# Substitutions in a nanobody directed at a DUF2750 domain-containing protein

The target was a DUF2750 domain-containing protein from Gammaproteobacteria.

Target sequence: MTDSSVDPQANHDCFVREVRASGLVWGLQSDHGWAVCESVEYEETDVYVFWSTAEQAAIHCTDDWAGYTPASLKLDLFIDTWLAGMSEDGVLVGTNWDAELEGLEVEPSDLAEELLIDEYEEEDDDGPQDDDRDRP

Starting nanobody, numbered sequentially rather than by an antibody scheme: QVQLQESGGGLVQAGGSLRLSCAASGSFLVIELSGWYRQAPGKQRELLASIDYDGDTNYADSVKDRFTISRDNAKNTVYLQINSLKPEDTAVYYCNSDIQRPPGPLEDYWGQGTQVTVSS

Predicted structure:
């Protein structure tokens, strides 16, 4: 039951889809920075967690993160500056983690590529395309 | 360490123009809010113009017809174009910026100032 309703890969795919559609990424912000936890996969590695909607982020403003507030980032800023800098820092990104803070830990550079590439491949077949096969 | 560096000041004739620059040193910086201030000898420092990350601007009434603030996020630089300069514009011009190195916190920085002197 819980396994069928909580799927880290499905949550990640939802993050990518919804963020691309809205142009916004949501995290939790305080005076001291953004919500972070330790990786379960790698020692001494930070994971910064983000959600595709304010509502999903807001459920986590409890316990250790009670003093945090949902805050949005524009997608272009997230890709060009946040993910690039986090890649340099060697930190990971959590995407649409569930209510128990379970989900995928992804490399910032891989996430940046996902956010940029998939839109391009789906539009190749259907636009007003220049079809060189018909114009030699 | 992040530092702000103003440039573009100098001596200029009345009616002339200058472009002041405020460049932040460092990689992967986000300049959230930036402002240009000036202080003439014996006067209080006054806010002239501000610009946020989205490009929304505000100007003091005394300068809004002559000064233009702008930004280039790729260069981490904020500009103040100052036109139709008058002797009363003579002052040290300072930039102030709220800067973040994500995902770290937002911090406030001041530049050292650049002198603008307008001769009659």
């Amino acid at each position: 039951m819980t396994d069928s309703s909580v799927d880290p890969q499905a949550n990640h795919d939802c993050f990518v889809r919804e963020v691309r559609a809205s142009g916004l990424v949501w995290g939790l912000q305080s005076d001291h920075g953004w919500a972070v936890c330790e990786s379960v996969e790698y020692e001494e590695t930070d994971v910064y967690v983000f959600w595709s909607t304010a509502e999903q982020a807001a459920i986590h403003c409890t316990d250790d993160w009670a003093g945090y507030t949902p805050a949005s980032l524009k997608l272009d800023l997230f890709i060009d500056t946040w993910l690039a800098g986090m890649s340099e820092d060697g930190v990971l990104v959590g995407t649409n983690w569930d209510a128990e803070l379970e989900g995928l830990e992804v490399e910032p550079s891989d996430l940046a590529e996902e956010l940029l590439i998939d839109e391009y491949e789906e539009e190749d077949d259907d636009g007003p395309q220049d079809d060189d096969r018909d114009r030699p | 360490q992040v530092q702000l560096q103003e440039s573009g000041g100098g001596l200029v004739q009345a009616g002339g123009s200058l472009r002041l620059s405020c460049a932040a040193s460092g990689s992967f910086l986000v300049i959230e809010l930036s402002g240009w201030y000036r202080q003439a000898p014996g006067k209080q420092r006054e806010l002239l113009a501000s610009i946020d990350y989205d490009g929304d601007t505000n100007y003091a009434d005394s300068v809004k017809d002559r000064f233009t603030i702008s930004r280039d996020n790729a260069k981490n630089t904020v500009y103040l174009q100052i036109n139709s300069l008058k002797p009363e514009d003579t002052a040290v011009y300072y930039c102030n910026s709220d800067i973040q190195r994500p995902p770290g916190p937002l911090e406030d920085y001041w530049g050292q100032g650049t002198q603008v002197t307008v001769s009659s």

All structures and changes in binding were computational predictions, not measurements.

## Leu29→Asn and Gly104→Leu

Combining Leu29→Asn in CDR1 with Gly104→Leu in CDR3 gave a variant that ranked lower than the starting design. Leu29 had grazed target Thr81, whereas Asn29 found no lasting partner, and neighbouring binder Val30 also lost its packing against that threonine. Position 104 exchanged a marginal contact with target Trp34 for one with target Tyr48, so its added bulk brought little new packing. The starting design remained the incumbent.

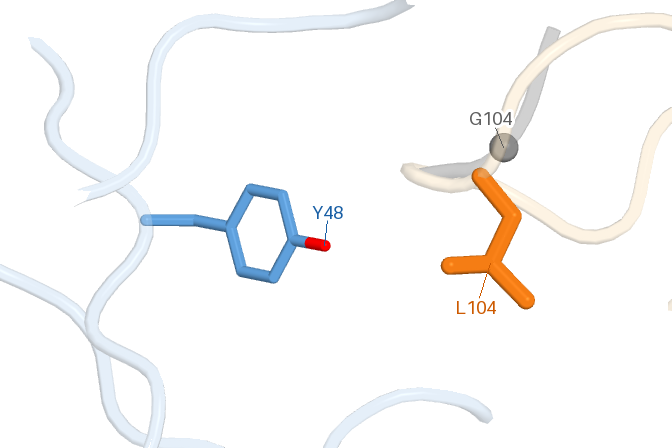
Gly104→Leu beside target Tyr48, with the old residue in gray, the new in orange and the target in blue. Dashes in these pictures mark polar contacts in a single prediction; some don't hold up in repeat predictions, and the text doesn't count them.

## Asp54→Trp and Pro102→Glu

With Asp54→Trp in CDR2 and Pro102→Glu in CDR3, the nanobody was far less likely to bind, by the model. Asp54 had formed a salt bridge with target Lys74, and Pro102 had rested against target Thr81 and Trp82. The variant could not be placed reliably and was dropped. Losing the ion pair, or replacing a rigid nonpolar ring with a flexible acid, could have been responsible.

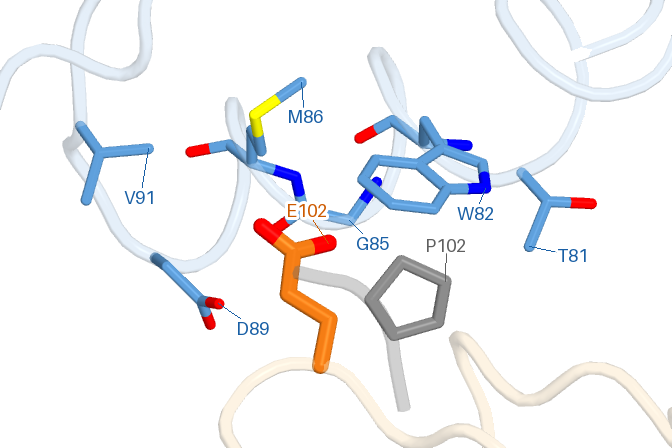
Pro102→Glu superimposed on the incumbent's pose, with target Thr81, Trp82, Gly85, Met86, Asp89 and Val91.

## Asp54→Gly and Arg101→Phe

The variant carrying Asp54→Gly and the CDR3 substitution Arg101→Phe ranked lower and was not kept. It lost the salt bridges from Asp54 to target Lys74 and from Arg101 to target Glu88 and Asp89, and neither replacement made a persistent contact. Phenylalanine offers no charge to complement an acidic patch, although the costs of the two substitutions could not be separated.

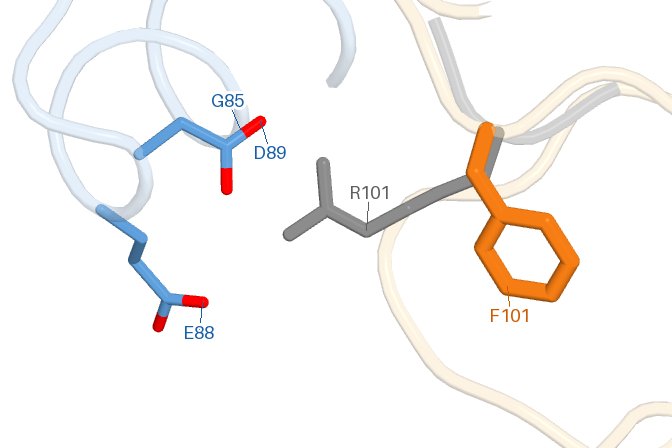
Arg101→Phe near target Gly85, Glu88 and Asp89.

## Phe28→Asp and Pro102→Ala

Phe28→Asp in CDR1, paired with Pro102→Ala, ranked far below the incumbent, which was retained. Both original rings had lain against helical target residues, Phe28 on the target's Ala84, Gly85 and Glu88, and Pro102 on its Thr81 and Trp82. No dependable complex was predicted. An aspartate near target Glu88 may have been repelled, while alanine would supply less surface and less loop rigidity than proline.

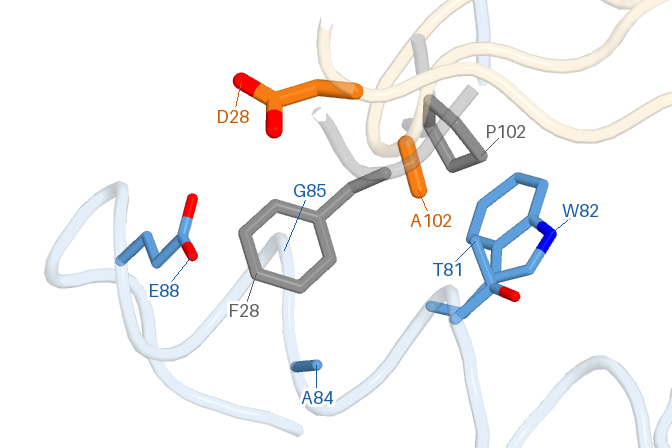
Phe28→Asp and Pro102→Ala with target Thr81, Trp82, Ala84, Gly85 and Glu88.

## Pro102→Asn and Pro103→Tyr

The adjacent CDR3 substitutions Pro102→Asn and Pro103→Tyr made predicted binding far less likely, and both were discarded. In the incumbent, the two prolines shared target Trp82, with Pro103 also reaching target Tyr48 and Met86. The variant's position on the target was uncertain. A polar amide and a bulky phenol plausibly failed to reproduce the compact shape that had fitted this largely hydrophobic patch.

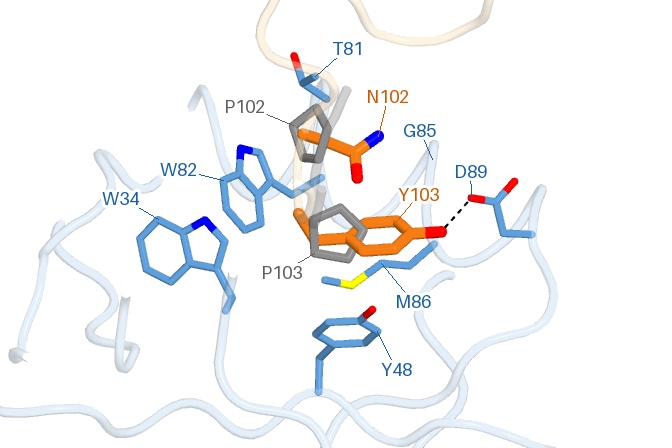
Pro102→Asn and Pro103→Tyr among target residues including Trp34, Tyr48, Trp82 and Met86.

## Pro103→Ile

On its own, Pro103→Ile ranked far lower, leaving the incumbent unchanged. Where proline had nestled against target Tyr48, Trp82 and Met86, isoleucine yielded no trustworthy bound arrangement. Because isoleucine is also nonpolar, hydrophobicity alone appeared insufficient here. The ring's shape, or its restraint of the backbone, probably mattered.

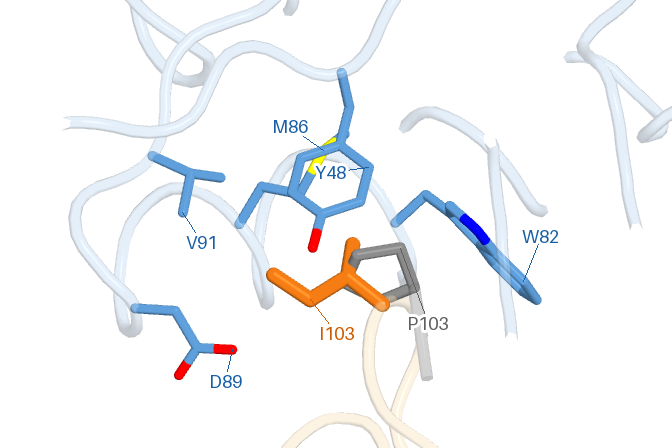
Pro103→Ile with target Tyr48, Trp82, Met86, Asp89 and Val91.

## Asp52→Thr

After Asp52→Thr in CDR2, the model judged the nanobody more likely to bind, and this variant became the incumbent. The substitution removed a negative charge, but neither residue consistently touched the target, so the contacts did not explain the gain.

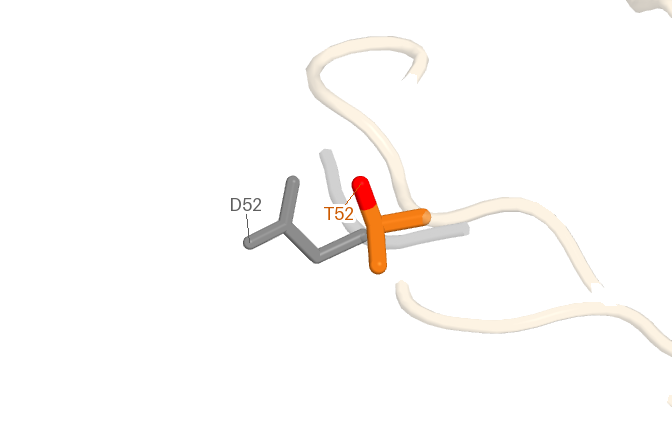
Asp52→Thr, with no target residue near enough to be drawn.

## Asp54→Trp

Introduced alone into the Thr52 background, Asp54→Trp ranked about level with the incumbent and was not adopted. The salt bridge to target Lys74 gave way to packing against the same residue. Lysine has a long aliphatic stem on which an indole can lie, and this apparently compensated for the lost ion pair. The result also pointed to Pro102→Glu as the likelier cause of the earlier steep fall, although the background differed.

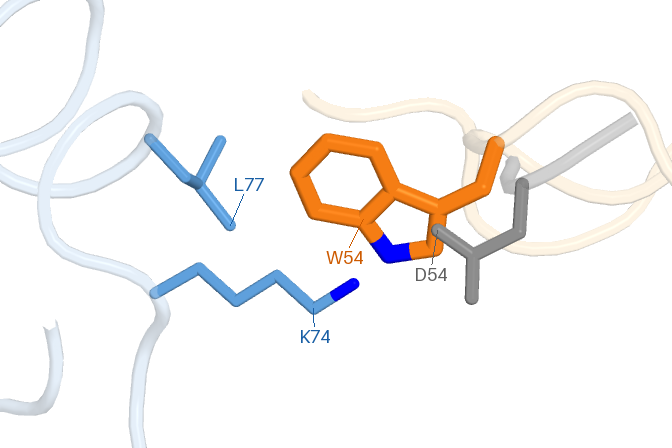
Asp54→Trp beside target Lys74 and Leu77.

## Val30→Thr and Arg101→Tyr

Together, Val30→Thr in CDR1 and Arg101→Tyr left the nanobody far less likely to bind, by the model. Val30 had packed against target Thr81, whereas the more polar Thr30 only brushed target Leu77 and Thr81. Tyr101 hydrogen-bonded to target Asp89, replacing arginine's salt bridges to target Glu88 and Asp89. Binder Pro103 gained a backbone hydrogen bond with target Trp34, and binder Pro105 met target Gly33, but these additions seemingly did not offset the weaker packing and lost charge pairing. Neither substitution was kept.

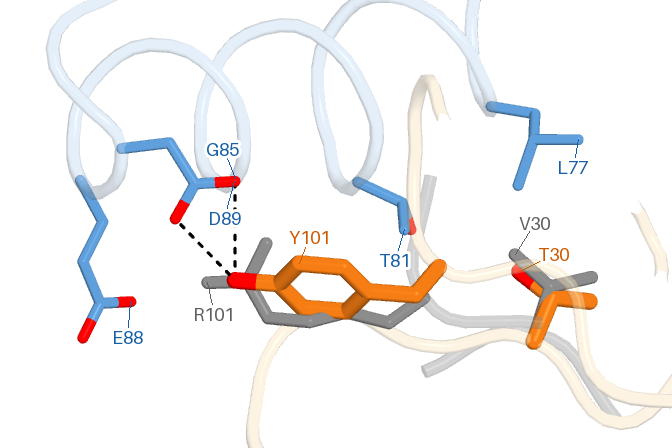
Val30→Thr and Arg101→Tyr with target Leu77, Thr81, Gly85, Glu88 and Asp89.

## Gln100→Glu and Leu106→Lys

The CDR3 pair Gln100→Glu and Leu106→Lys ranked higher, and both were carried forward. Gln100 had leaned on target Trp82, while Glu100 hydrogen-bonded to target Gln29 and Trp34. Position 106 had no stable target contact before or after.

Elsewhere, binder Val30 gained packing against target Leu77, binder Pro103 formed a main-chain hydrogen bond with target Trp34, and binder Pro105 settled on target Gly33. Binder Pro102 lost its contact with target Thr81. Closer engagement of the target loop containing Gly33 and Trp34 may have helped, but neither substitution could be credited individually.

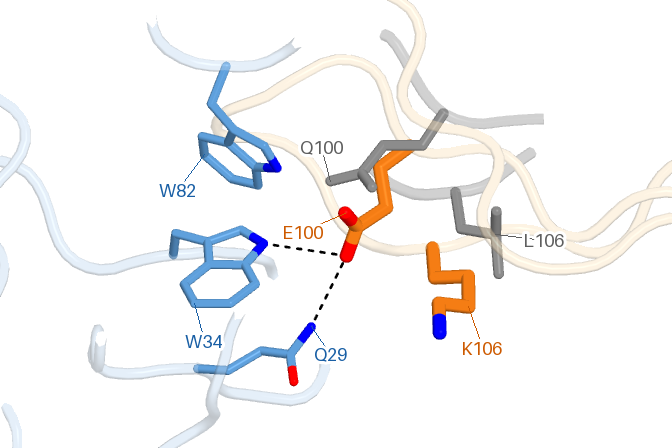
Gln100→Glu and Leu106→Lys with target Gln29, Trp34 and Trp82.

## Leu29→Tyr and Asp54→Trp

Leu29→Tyr with Asp54→Trp raised the modelled likelihood of binding, producing a new incumbent. Leucine had only skimmed target Thr81, but Tyr29 lay across target Trp82, Gly85, Met86 and Asp89 and hydrogen-bonded to that aspartate. Asp54 had paired with target Lys74 while sitting near the like charge of target Asp76. Trp54 instead covered target Lys74, Asp76 and Leu77, and replaced the potential repulsion with a hydrogen bond to Asp76.

Binder Tyr53, Glu100 and Pro102 added packing against target Thr81, Trp82 and Tyr48, respectively. Binder Phe28 lost its contact with target Gly85, and binder Arg101 its salt bridge to target Asp89. Both new side chains combine a broad ring with a hydrogen-bond donor, which probably suited a surface mixing nonpolar and acidic groups. The earlier neutral result for Trp54 hinted at a larger role for Tyr29, but tryptophan made more contacts in this background, so their shares remained unresolved.

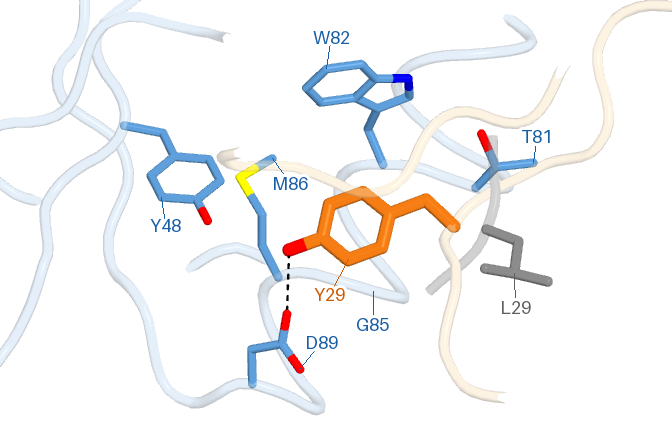
Leu29→Tyr with target Tyr48, Thr81, Trp82, Gly85, Met86 and Asp89.

## Thr52→Asp and Glu100→Gln

Restoring two starting residues through Thr52→Asp and Glu100→Gln gave a variant that ranked above the incumbent and replaced it. Position 52 still lacked a regular target partner, and Gln100 kept glutamate's hydrogen bond to target Trp34 and its packing against target Trp82. These contacts therefore needed no negative charge, but they did not account for the improvement. Since the opposite substitutions had appeared in earlier gains, their effects may have depended on the surrounding sequence.

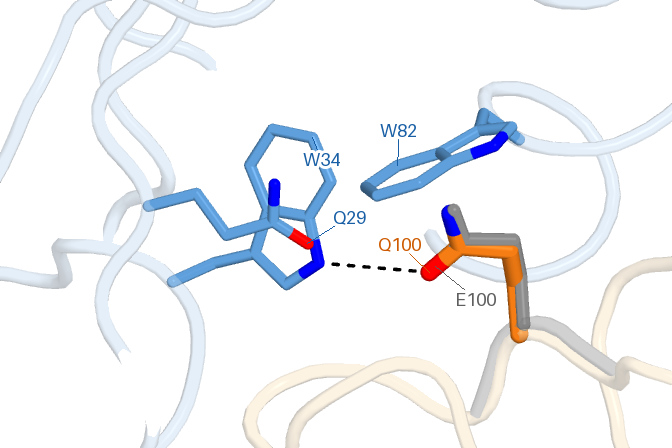
Glu100→Gln near target Gln29, Trp34 and Trp82.

## Tyr53→Val and Gln100→Arg

A variant bearing Tyr53→Val in CDR2 and Gln100→Arg was less likely to bind, by the model, and was set aside. Tyr53 had spanned target Leu77 and Thr81, whereas the smaller valine scarcely reached the leucine. Arg100 hydrogen-bonded to the backbone of target Ser30 and lay against target Trp34, giving up glutamine's hydrogen bond to that tryptophan and its packing on target Trp82.

The nanobody also shifted. Its Phe28 gained contacts with target Ala84, Gly85 and Glu88, while its Tyr29 lost those with target Trp82, Gly85 and Met86. Part of the cost may thus have arisen away from the substituted positions.

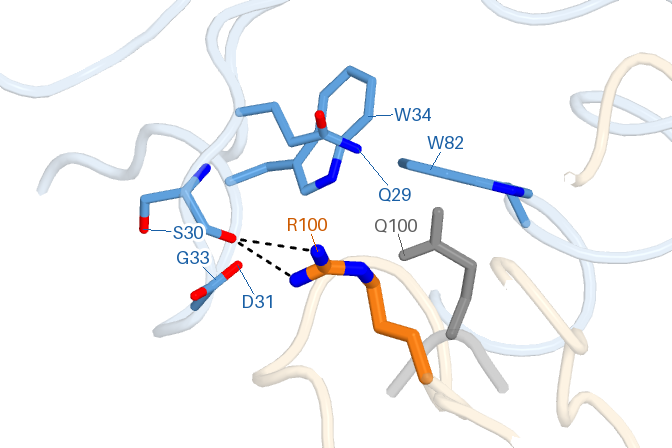
Gln100→Arg with target Gln29, Ser30, Asp31, Gly33, Trp34 and Trp82.

## Gln100→Ile and Gly104→Thr

Gln100→Ile combined with Gly104→Thr ranked lower, so the incumbent stood. Ile100 preserved packing against target Trp82, but its nonpolar side chain could not hydrogen-bond to target Trp34. Gly104 had lightly touched target His32, Gly33 and Trp34, and threonine grazed only the latter two. Binder Val30 also lost its packing on target Leu77. The missing hydrogen bond was a plausible cause, as was the loss of glycine's backbone freedom.

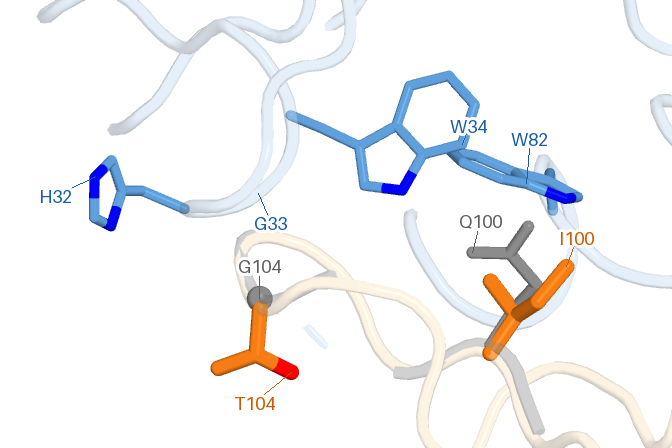
Gln100→Ile and Gly104→Thr beside target His32, Gly33, Trp34 and Trp82.

## Pro103→Tyr and Pro105→His

With Pro103→Tyr and Pro105→His in CDR3, predicted binding became far less likely, and neither was retained. Pro103 had joined its backbone to that of target Trp34 through a hydrogen bond and packed against target Tyr48. Pro105 had lain along target Asp31, His32 and Gly33. The model found no convincing placement for the variant, consistent with larger side chains disrupting a closely fitted, proline-stiffened loop.

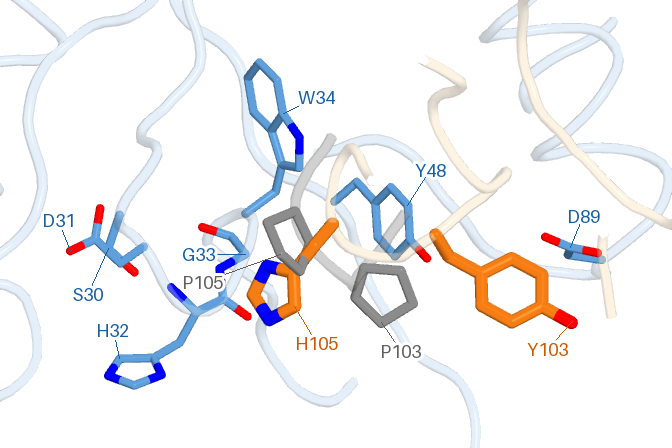
Pro103→Tyr and Pro105→His overlaid on the incumbent's pose, with target residues including Asp31, His32, Gly33, Trp34 and Tyr48.

## The design with Leu29→Tyr, Asp54→Trp and Leu106→Lys

The best design overall was the incumbent obtained by restoring Asp52 and Gln100. It retained Leu29→Tyr, Asp54→Trp and Leu106→Lys, ranked far higher than the starting nanobody, and had a confidently predicted interface.

Final sequence: QVQLQESGGGLVQAGGSLRLSCAASGSFYVIELSGWYRQAPGKQRELLASIDYWGDTNYADSVKDRFTISRDNAKNTVYLQINSLKPEDTAVYYCNSDIQRPPGPKEDYWGQGTQVTVSS

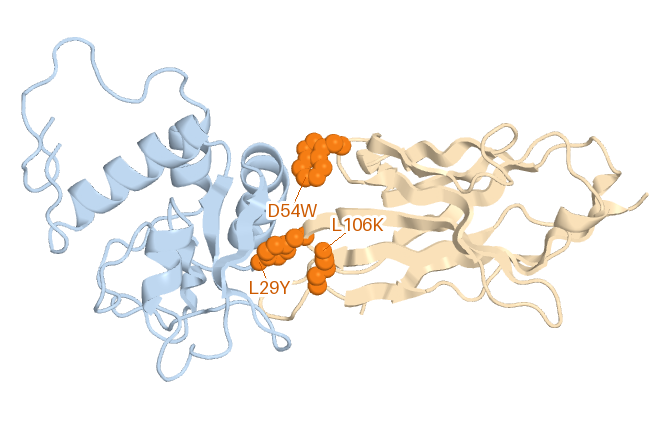
The final complex, with the target in pale blue, the nanobody in pale orange and side chains differing from the start as orange spheres.

Against the target's helical surface, the predictions favored aromatic side chains able to donate hydrogen bonds: binder Tyr29 reaching target Asp89, and binder Trp54 reaching target Asp76. Binder Val30 and Tyr53 supplied packing over target Leu77 and Thr81. In CDR3, the model preferred compact, rigid prolines at 102, 103 and 105, facing target Tyr48, Trp82 and the loop from Asp31 to Trp34. Binder position 100 was best served by a side chain such as glutamine, which hydrogen-bonded to target Trp34 while packing against target Trp82. Binder Lys106 had no demonstrated role of its own.

The clearest change to avoid was replacement of the CDR3 prolines, although only Pro103 was tested alone. Evidence from paired substitutions also argued against a polar residue at 30, a smaller one at 53, isoleucine or arginine at 100, and added bulk at 104. Variants with aspartate at 28 or an aromatic ring at 101 likewise ranked lower, even though binder Phe28 and Arg101 were not among the main contacts of the final predicted interface.